The target was ribonuclease P protein component 4 from Archaeoglobales, a subunit of the enzyme that trims the 5′ ends of precursor tRNAs.

Target sequence: MLKRDKKLEKKIARERIVLLMERAFKTDDSDLSRRYVELAMKISSKYRVRIPKEYRNTFCRKCYTPFKSENVKIRLLRGVKTIECLVCGYKKRIPYKLRDIS

Starting binder, a 74-residue minibinder: MEELSEELRRLVDIVLDVVEEVGLKPAAEAVIEAKKEVASEESREEFIKKLQEAVEENGIEIDLRELYDAIRRQ

Predicted starting complex, target first:
């Protein structure tokens, strides 16, 4: 496969991921929203392209639920940011430092 | 007053960064509204209290007084 063809494949994959994430947050159907996120993750894995930064922490990586105020809990304590999915209980821990925040 | 102190501005920026990172638009709107309401004439303690109430109503469990104190210690 030509290098140009792989570049085009990744560009299309990124565009598809963005569309799927946008649809996931627009739909009120929770099953459908999770299916959009799951498909975006499959495309990301297949074409080895990252989910755009603005969406990376907006959904649960275990159950693919897009976050809303009622289904997520966020804590900042002792240099660690914790994002907890209240649907499945998965917790993601991200270190942070006040010095790195301007 | 249209300008917060540097420490309070950093507190708000950190909270907004967290809220926006996880995509909680209602929480972001509540923080922005609380910032506007308090910036007019309220004390530092009243500002932090109102911001704390706004974030807790929207799924955010961050101790803002502890965060503010940590910012000041830098």

The target's site comprised strand residues V72 to L76, K81 and I83, flanked by loop residues including N57, S69, Y96, L98 and I101. All structures and binding outcomes here were computed, and none was measured. Each design was made by substituting residues in the incumbent, the best binder so far, and was compared with it.

## Design 1

E21→A/I71→V lowered predicted affinity relative to the starting binder. E21, on binder helix 1, had hydrogen-bonded to target N57 and formed a salt bridge with target K81; alanine, with no carboxylate, only grazed them. On helix 4, the shorter V71 lost contact with target L98. Either loss could have contributed.

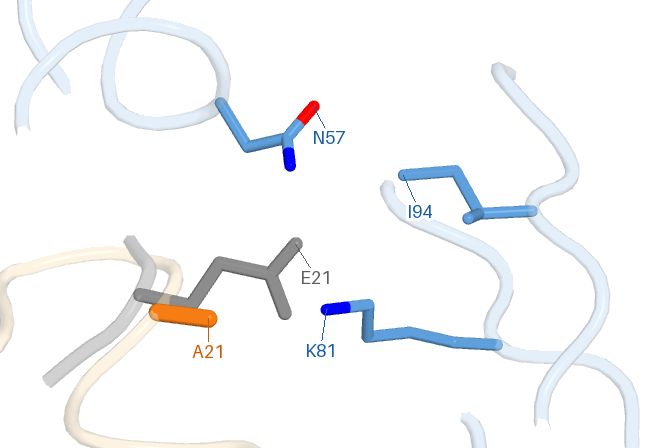
E21→A near target N57 and K81, with the old side chain gray, the new one orange and target residues blue. The close-ups each come from a single predicted structure, whose polar contacts are dashed; a bond that most other predictions lack is treated as absent in the text.

## Design 2

E61→F/L67→R was predicted to weaken binding greatly. Binder loop residue E61 had formed salt bridges with target K73 and R75 and a backbone hydrogen bond with target I74. Phenylalanine kept only a contact with K73. On helix 4, R67 brought a charged side chain against the target's nonpolar L76, probably a poor match.

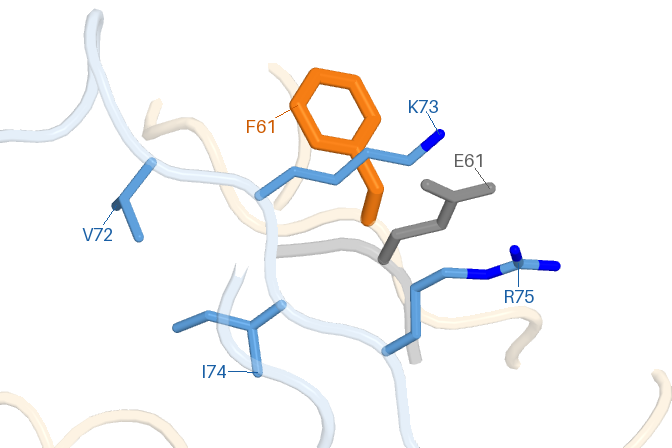
E61→F beside target K73, I74 and R75.

## Design 3

E21→D/E66→D gave a predicted gain and became the incumbent. Aspartate, one methylene shorter, preserved the bonds to target N57 and K81, while position 66 made no lasting contact before or after. Binder I14 and V18 now met target Y96, and binder D17 hydrogen-bonded to it. The shorter acid may have let helix 1 settle more favorably, although it was not tested alone.

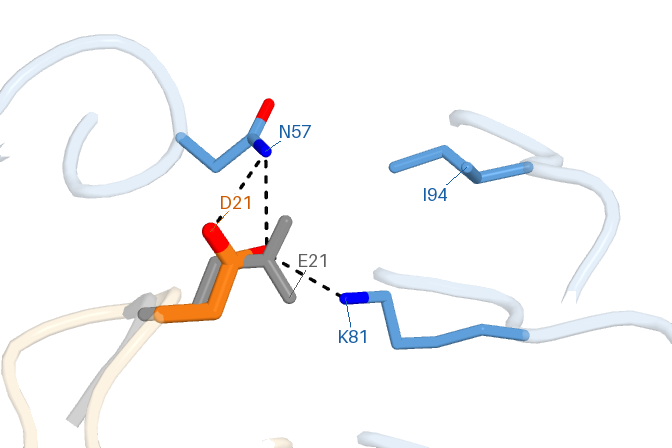
E21→D with target N57 and K81.

## Design 4

Predicted affinity was much lower with I14→T/I62→V. On helix 1, threonine kept isoleucine's contact with target Y96 but lost I101; in the binder loop, valine kept target L76 but lost R75. Binder D17 and V18 also disengaged from Y96. Both replacements were smaller, so poorer packing was a plausible cause, despite some new contacts nearby.

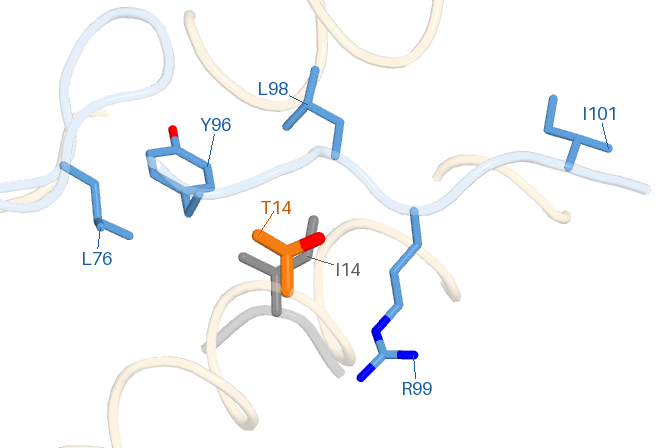
I14→T near target Y96, L98 and I101.

## Design 5

R10→Y/D17→E/D21→I/E61→Q produced a large predicted loss. The binder could not be placed reliably, leaving its new contacts unknown. The substitutions removed the acids that had paired with target K81, K73 and R75, lengthened the hydrogen-bond partner of Y96, and replaced an arginine that had only brushed L98. Their effects could not be separated.

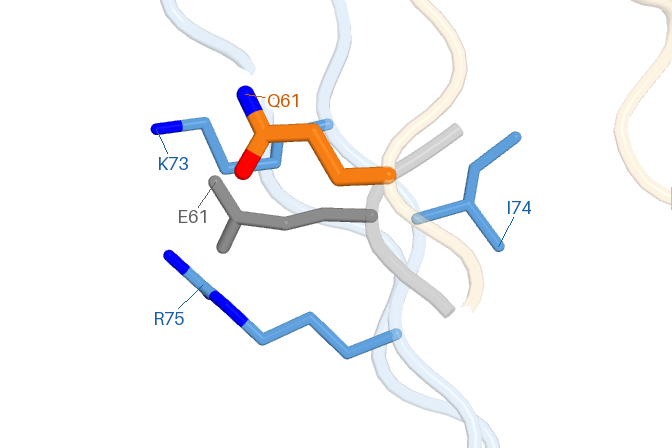
E61→Q, laid onto the earlier design's pose, beside target K73, I74 and R75.

## Design 6

I62→K/Q74→I was predicted to be strongly deleterious. Again the binding geometry was uncertain. Binder I62 had rested against target R75 and L76, so lysine would have put a positive charge beside an arginine and a leucine. That seemed the likelier problem, since binder Q74 had only skimmed target L98 and R99.

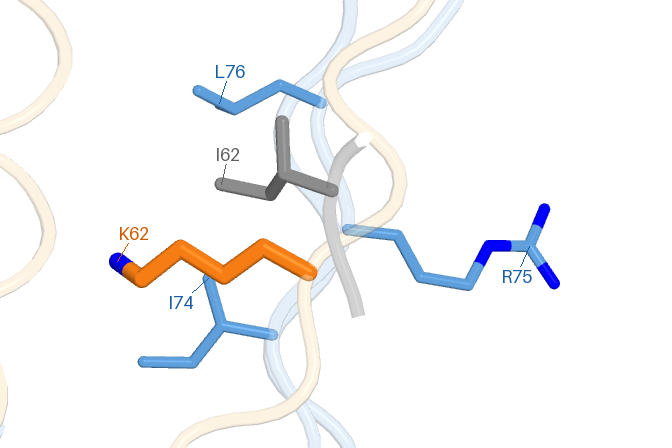
I62→K near target I74, R75 and L76.

## Design 7

With V22→I/L67→F, predicted affinity fell sharply. On helix 1, I22 retained valine's contacts with target I74 and I83 and added N57; on helix 4, F67 kept target L76 and L98. Elsewhere, some contacts formed, but binder I14 lost target Y96 and binder L24 lost target V72. The added bulk may have displaced neighbors from an already snug interface.

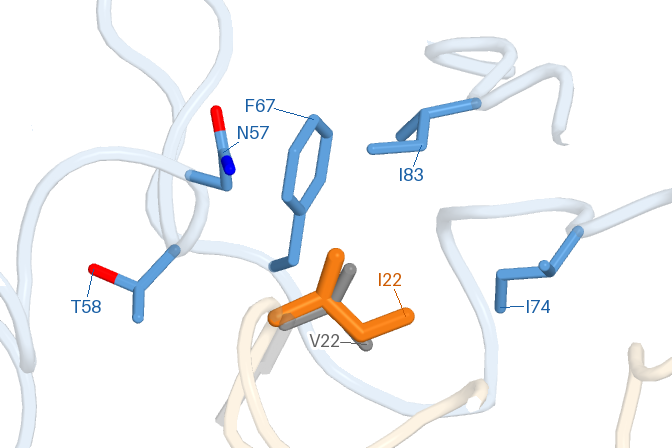
V22→I among target N57, I74 and I83.

## Design 8

R9→M/A70→L was predicted to strengthen binding, making this the incumbent. Position 9, on helix 1, had no persistent target contact with either side chain, and position 70, on helix 4, only brushed target L98. Removing a positive charge might suit so basic a target, but the contacts did not explain the gain.

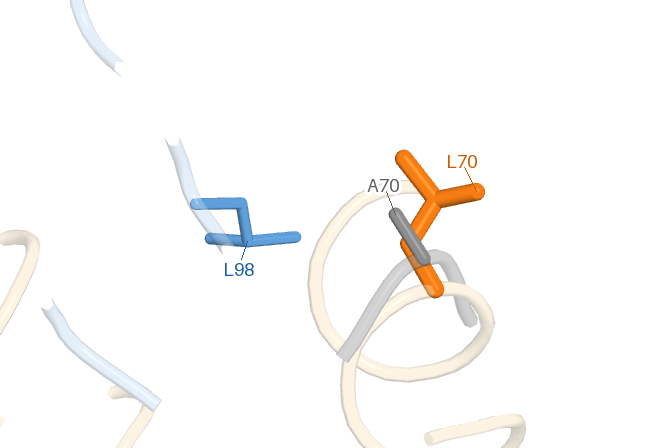
A70→L near target L98.

## Design 9

A large predicted loss followed I14→T/E42→R/E45→D/I62→V. Binder positions 42 and 45 stayed off the interface. T14 only grazed target Y96 and L98, V62 lost target R75, and binder D17 and V18 again let go of Y96. The resemblance to design 4 implicated the shared pair of substitutions without distinguishing between them.

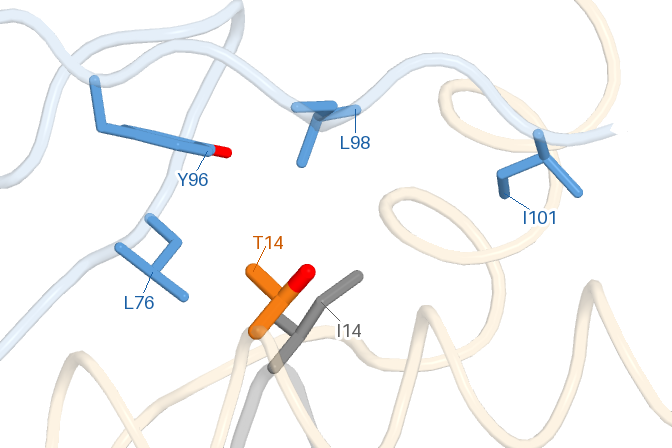
I14→T facing target Y96, L98 and I101.

## Design 10

D21→N/E61→F/I71→R/Q74→D left predicted affinity far lower. Binder N21 hydrogen-bonded to target N57 and K81 but, being neutral, could not form the salt bridge. F61 kept the backbone bond to target I74 while losing both of glutamate's salt bridges. Binder R71 and D74 made no lasting contact, and D17 and V18 lost target Y96. A weakened hold by helix 1 may have contributed.

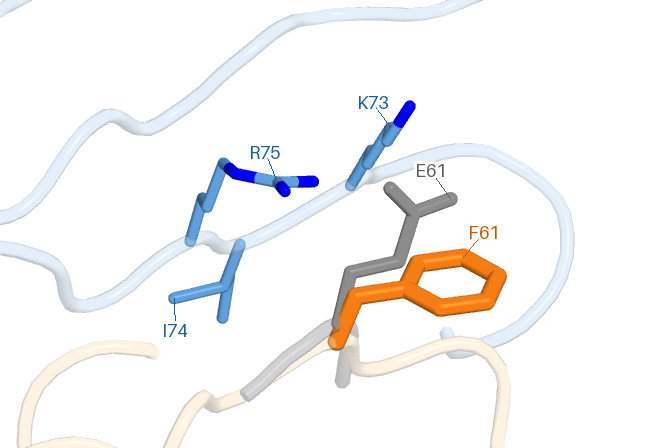
E61→F alongside target K73, I74 and R75.

## Design 11

D13→L/D63→N was predicted to be deleterious. Neither aspartate, on helix 1 or in the binder loop, had touched the target consistently, and of the replacements only L13 grazed it, at I101. Binder I60 lost target I74 and binder I62 lost target R75, although other contacts formed. Removing two negative charges may have reduced attraction to the basic target.

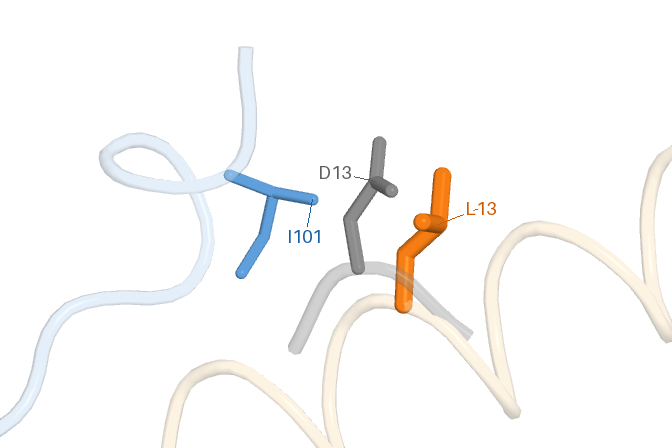
D13→L near target I101.

## Design 12

Predicted affinity was higher with N58→H/E61→A/D66→E/L70→A, which became the incumbent. In the binder loop, H58 preserved asparagine's hydrogen bond and packing with target S69. A61 gave up the salt bridges to target K73 and R75 but still touched K73 and kept the backbone bond to I74. Positions 66 and 70 reverted to their starting residues with no change in contacts.

The contacts did not reveal the source of the gain. They did suggest that the salt bridges at 61 were dispensable, and so an insufficient explanation for the earlier losses.

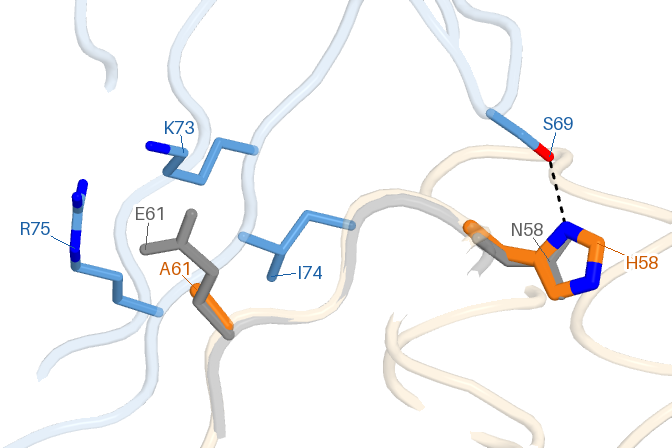
E61→A and N58→H with target S69, K73, I74 and R75.

## Design 13

D17→E/D21→H/I62→V/Q74→W was predicted to weaken binding severely. No dependable model of the complex emerged. The substitutions altered the binder's partners for target Y96, for N57 and K81, for R75 and L76, and for L98 all at once. Losing the acid opposite K81 and shortening residue 62 were both plausible causes, each shared with earlier losses.

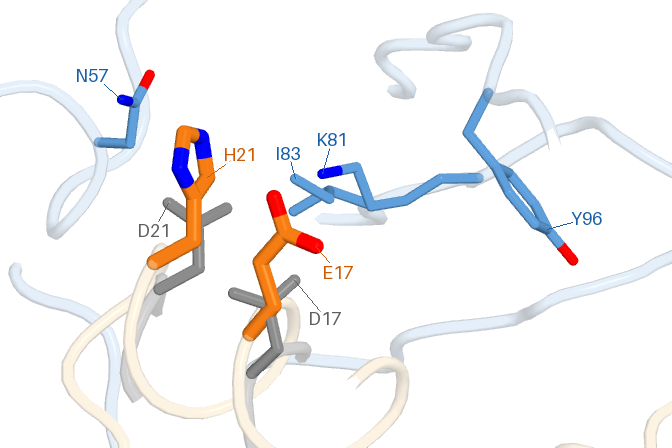
D21→H and D17→E near target N57, K81 and Y96.

## Design 14

E3→L/G59→N brought a predicted loss. Position 3, on helix 1, remained away from the target. In the binder loop, N59 kept glycine's backbone bond to target I74 and added a hydrogen bond to the backbone of target S69, but binder H58 lost its own bond to S69. Glycine tolerates backbone angles that strain most residues, which may have suited this loop.

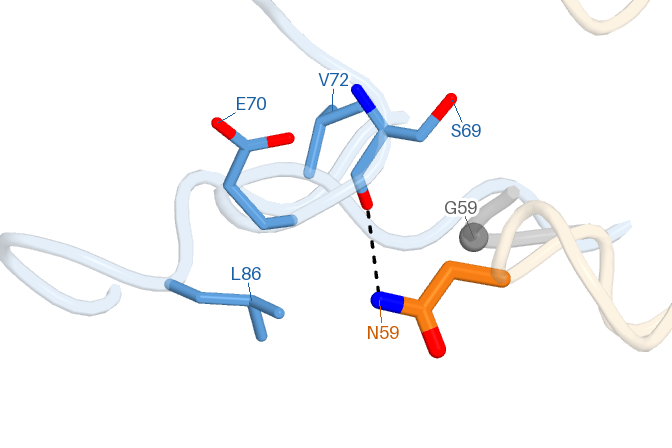
G59→N near target S69 and V72.

## Design 15

V18→I/H58→L reduced predicted affinity. On helix 1, I18 kept target K81 and Y96 and gained a backbone hydrogen bond to K81, but lost target I74. L58 still touched target S69, though its side chain could not hydrogen-bond. Binder L24, I60 and L67 also lost contacts, perhaps because the larger residue at 18 shifted the fit.

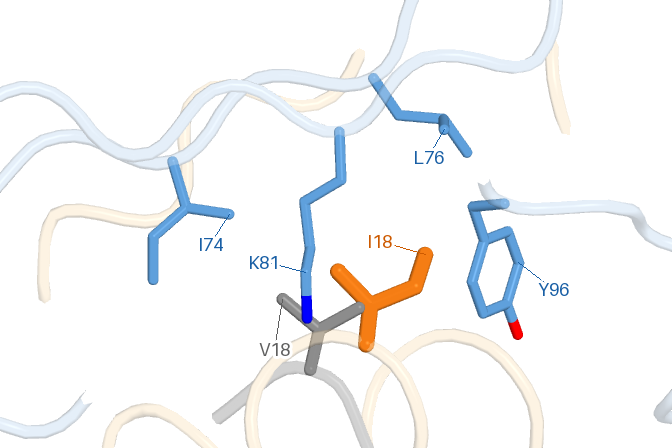
V18→I among target I74, K81 and Y96.

## Design 16

The predicted loss from I14→L/I60→M/A61→V/Q74→Y was large. Binder L14 reached target L76 and I101 as well as Y96, while M60 and Y74 kept their respective contacts with target I74 and L98. However, V61 and G59 both lost their backbone bonds to target I74, and binder D17 lost its bond to Y96. Extra nonpolar contact apparently could not compensate.

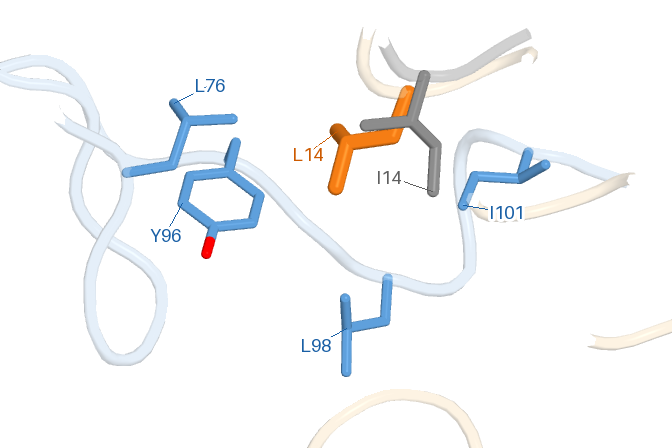
I14→L near target L76, Y96 and I101.

## Design 17

R10→H/A61→K/A70→Y/I71→V was predicted to weaken binding. Binder H10 replaced arginine's glancing contacts with packing against target R99 to I101 and a hydrogen bond to the R99 backbone. Y70 engaged target L98, while binder V71 and Q74 lost touch with it. K61 kept the backbone bond to target I74 but placed a positive charge beside K73, possibly offsetting the new contacts.

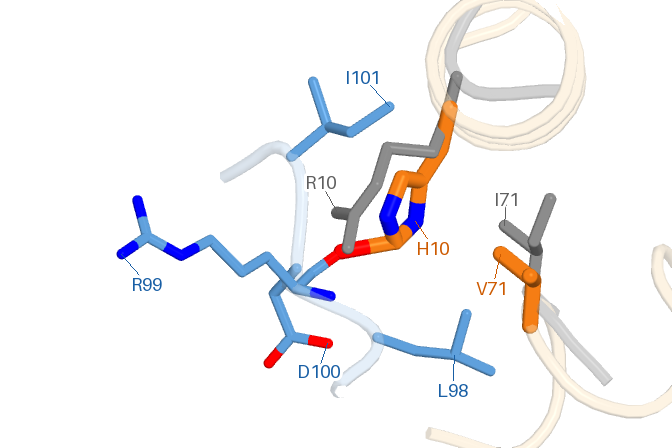
R10→H and I71→V near target L98, R99 and I101.

## The final design

Design 12 was the best overall. It differed from the start by R9→M/E21→D/N58→H/E61→A, had much higher predicted affinity, and was modelled with a confident interface.

Final sequence: MEELSEELMRLVDIVLDVVEDVGLKPAAEAVIEAKKEVASEESREEFIKKLQEAVEEHGIAIDLRELYDAIRRQ

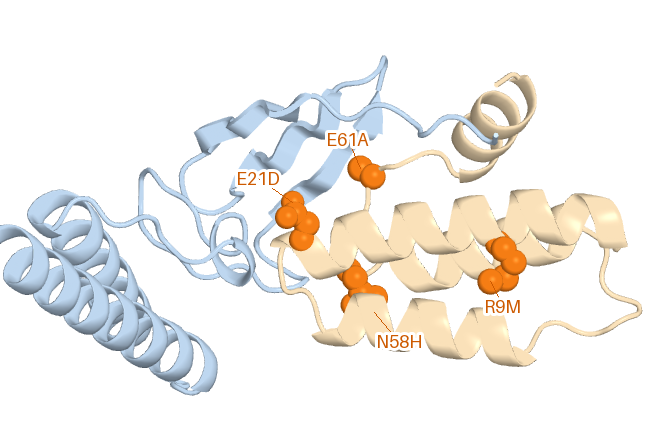
The final complex, with the target pale blue, the binder pale orange and side chains that differ from the start as orange spheres.

## What the target wants

The predictions favored two main binding elements, though substitutions always came in groups and single-position preferences remain inferences. On binder helix 1, they favored a short acid at 21 for target N57 and K81, and aspartate at 17 to hydrogen-bond with target Y96. Nonpolar side chains of the right size completed this face: I14 against target Y96, V18 against I74, K81 and Y96, and V22 against I74 and I83. Binder L24, in the following loop, covered target K68 and V72.

In the binder loop from 58 to 62, the predictions favored a hydrogen-bonding side chain at 58 for target S69, glycine at 59 and a small residue at 61, with the backbones of 59 and 61 bonded to target I74. Isoleucines at 60 and 62 covered target I74 to L76, supported by binder L67 against target L76 and L98.

The predictions disfavored designs that removed the acid at 21, shrank 14 and 62, enlarged 18, 22 or 67, or put positive charge at 61, 62 or 67. Extra contacts did not ensure a predicted gain, and often came at the expense of existing ones.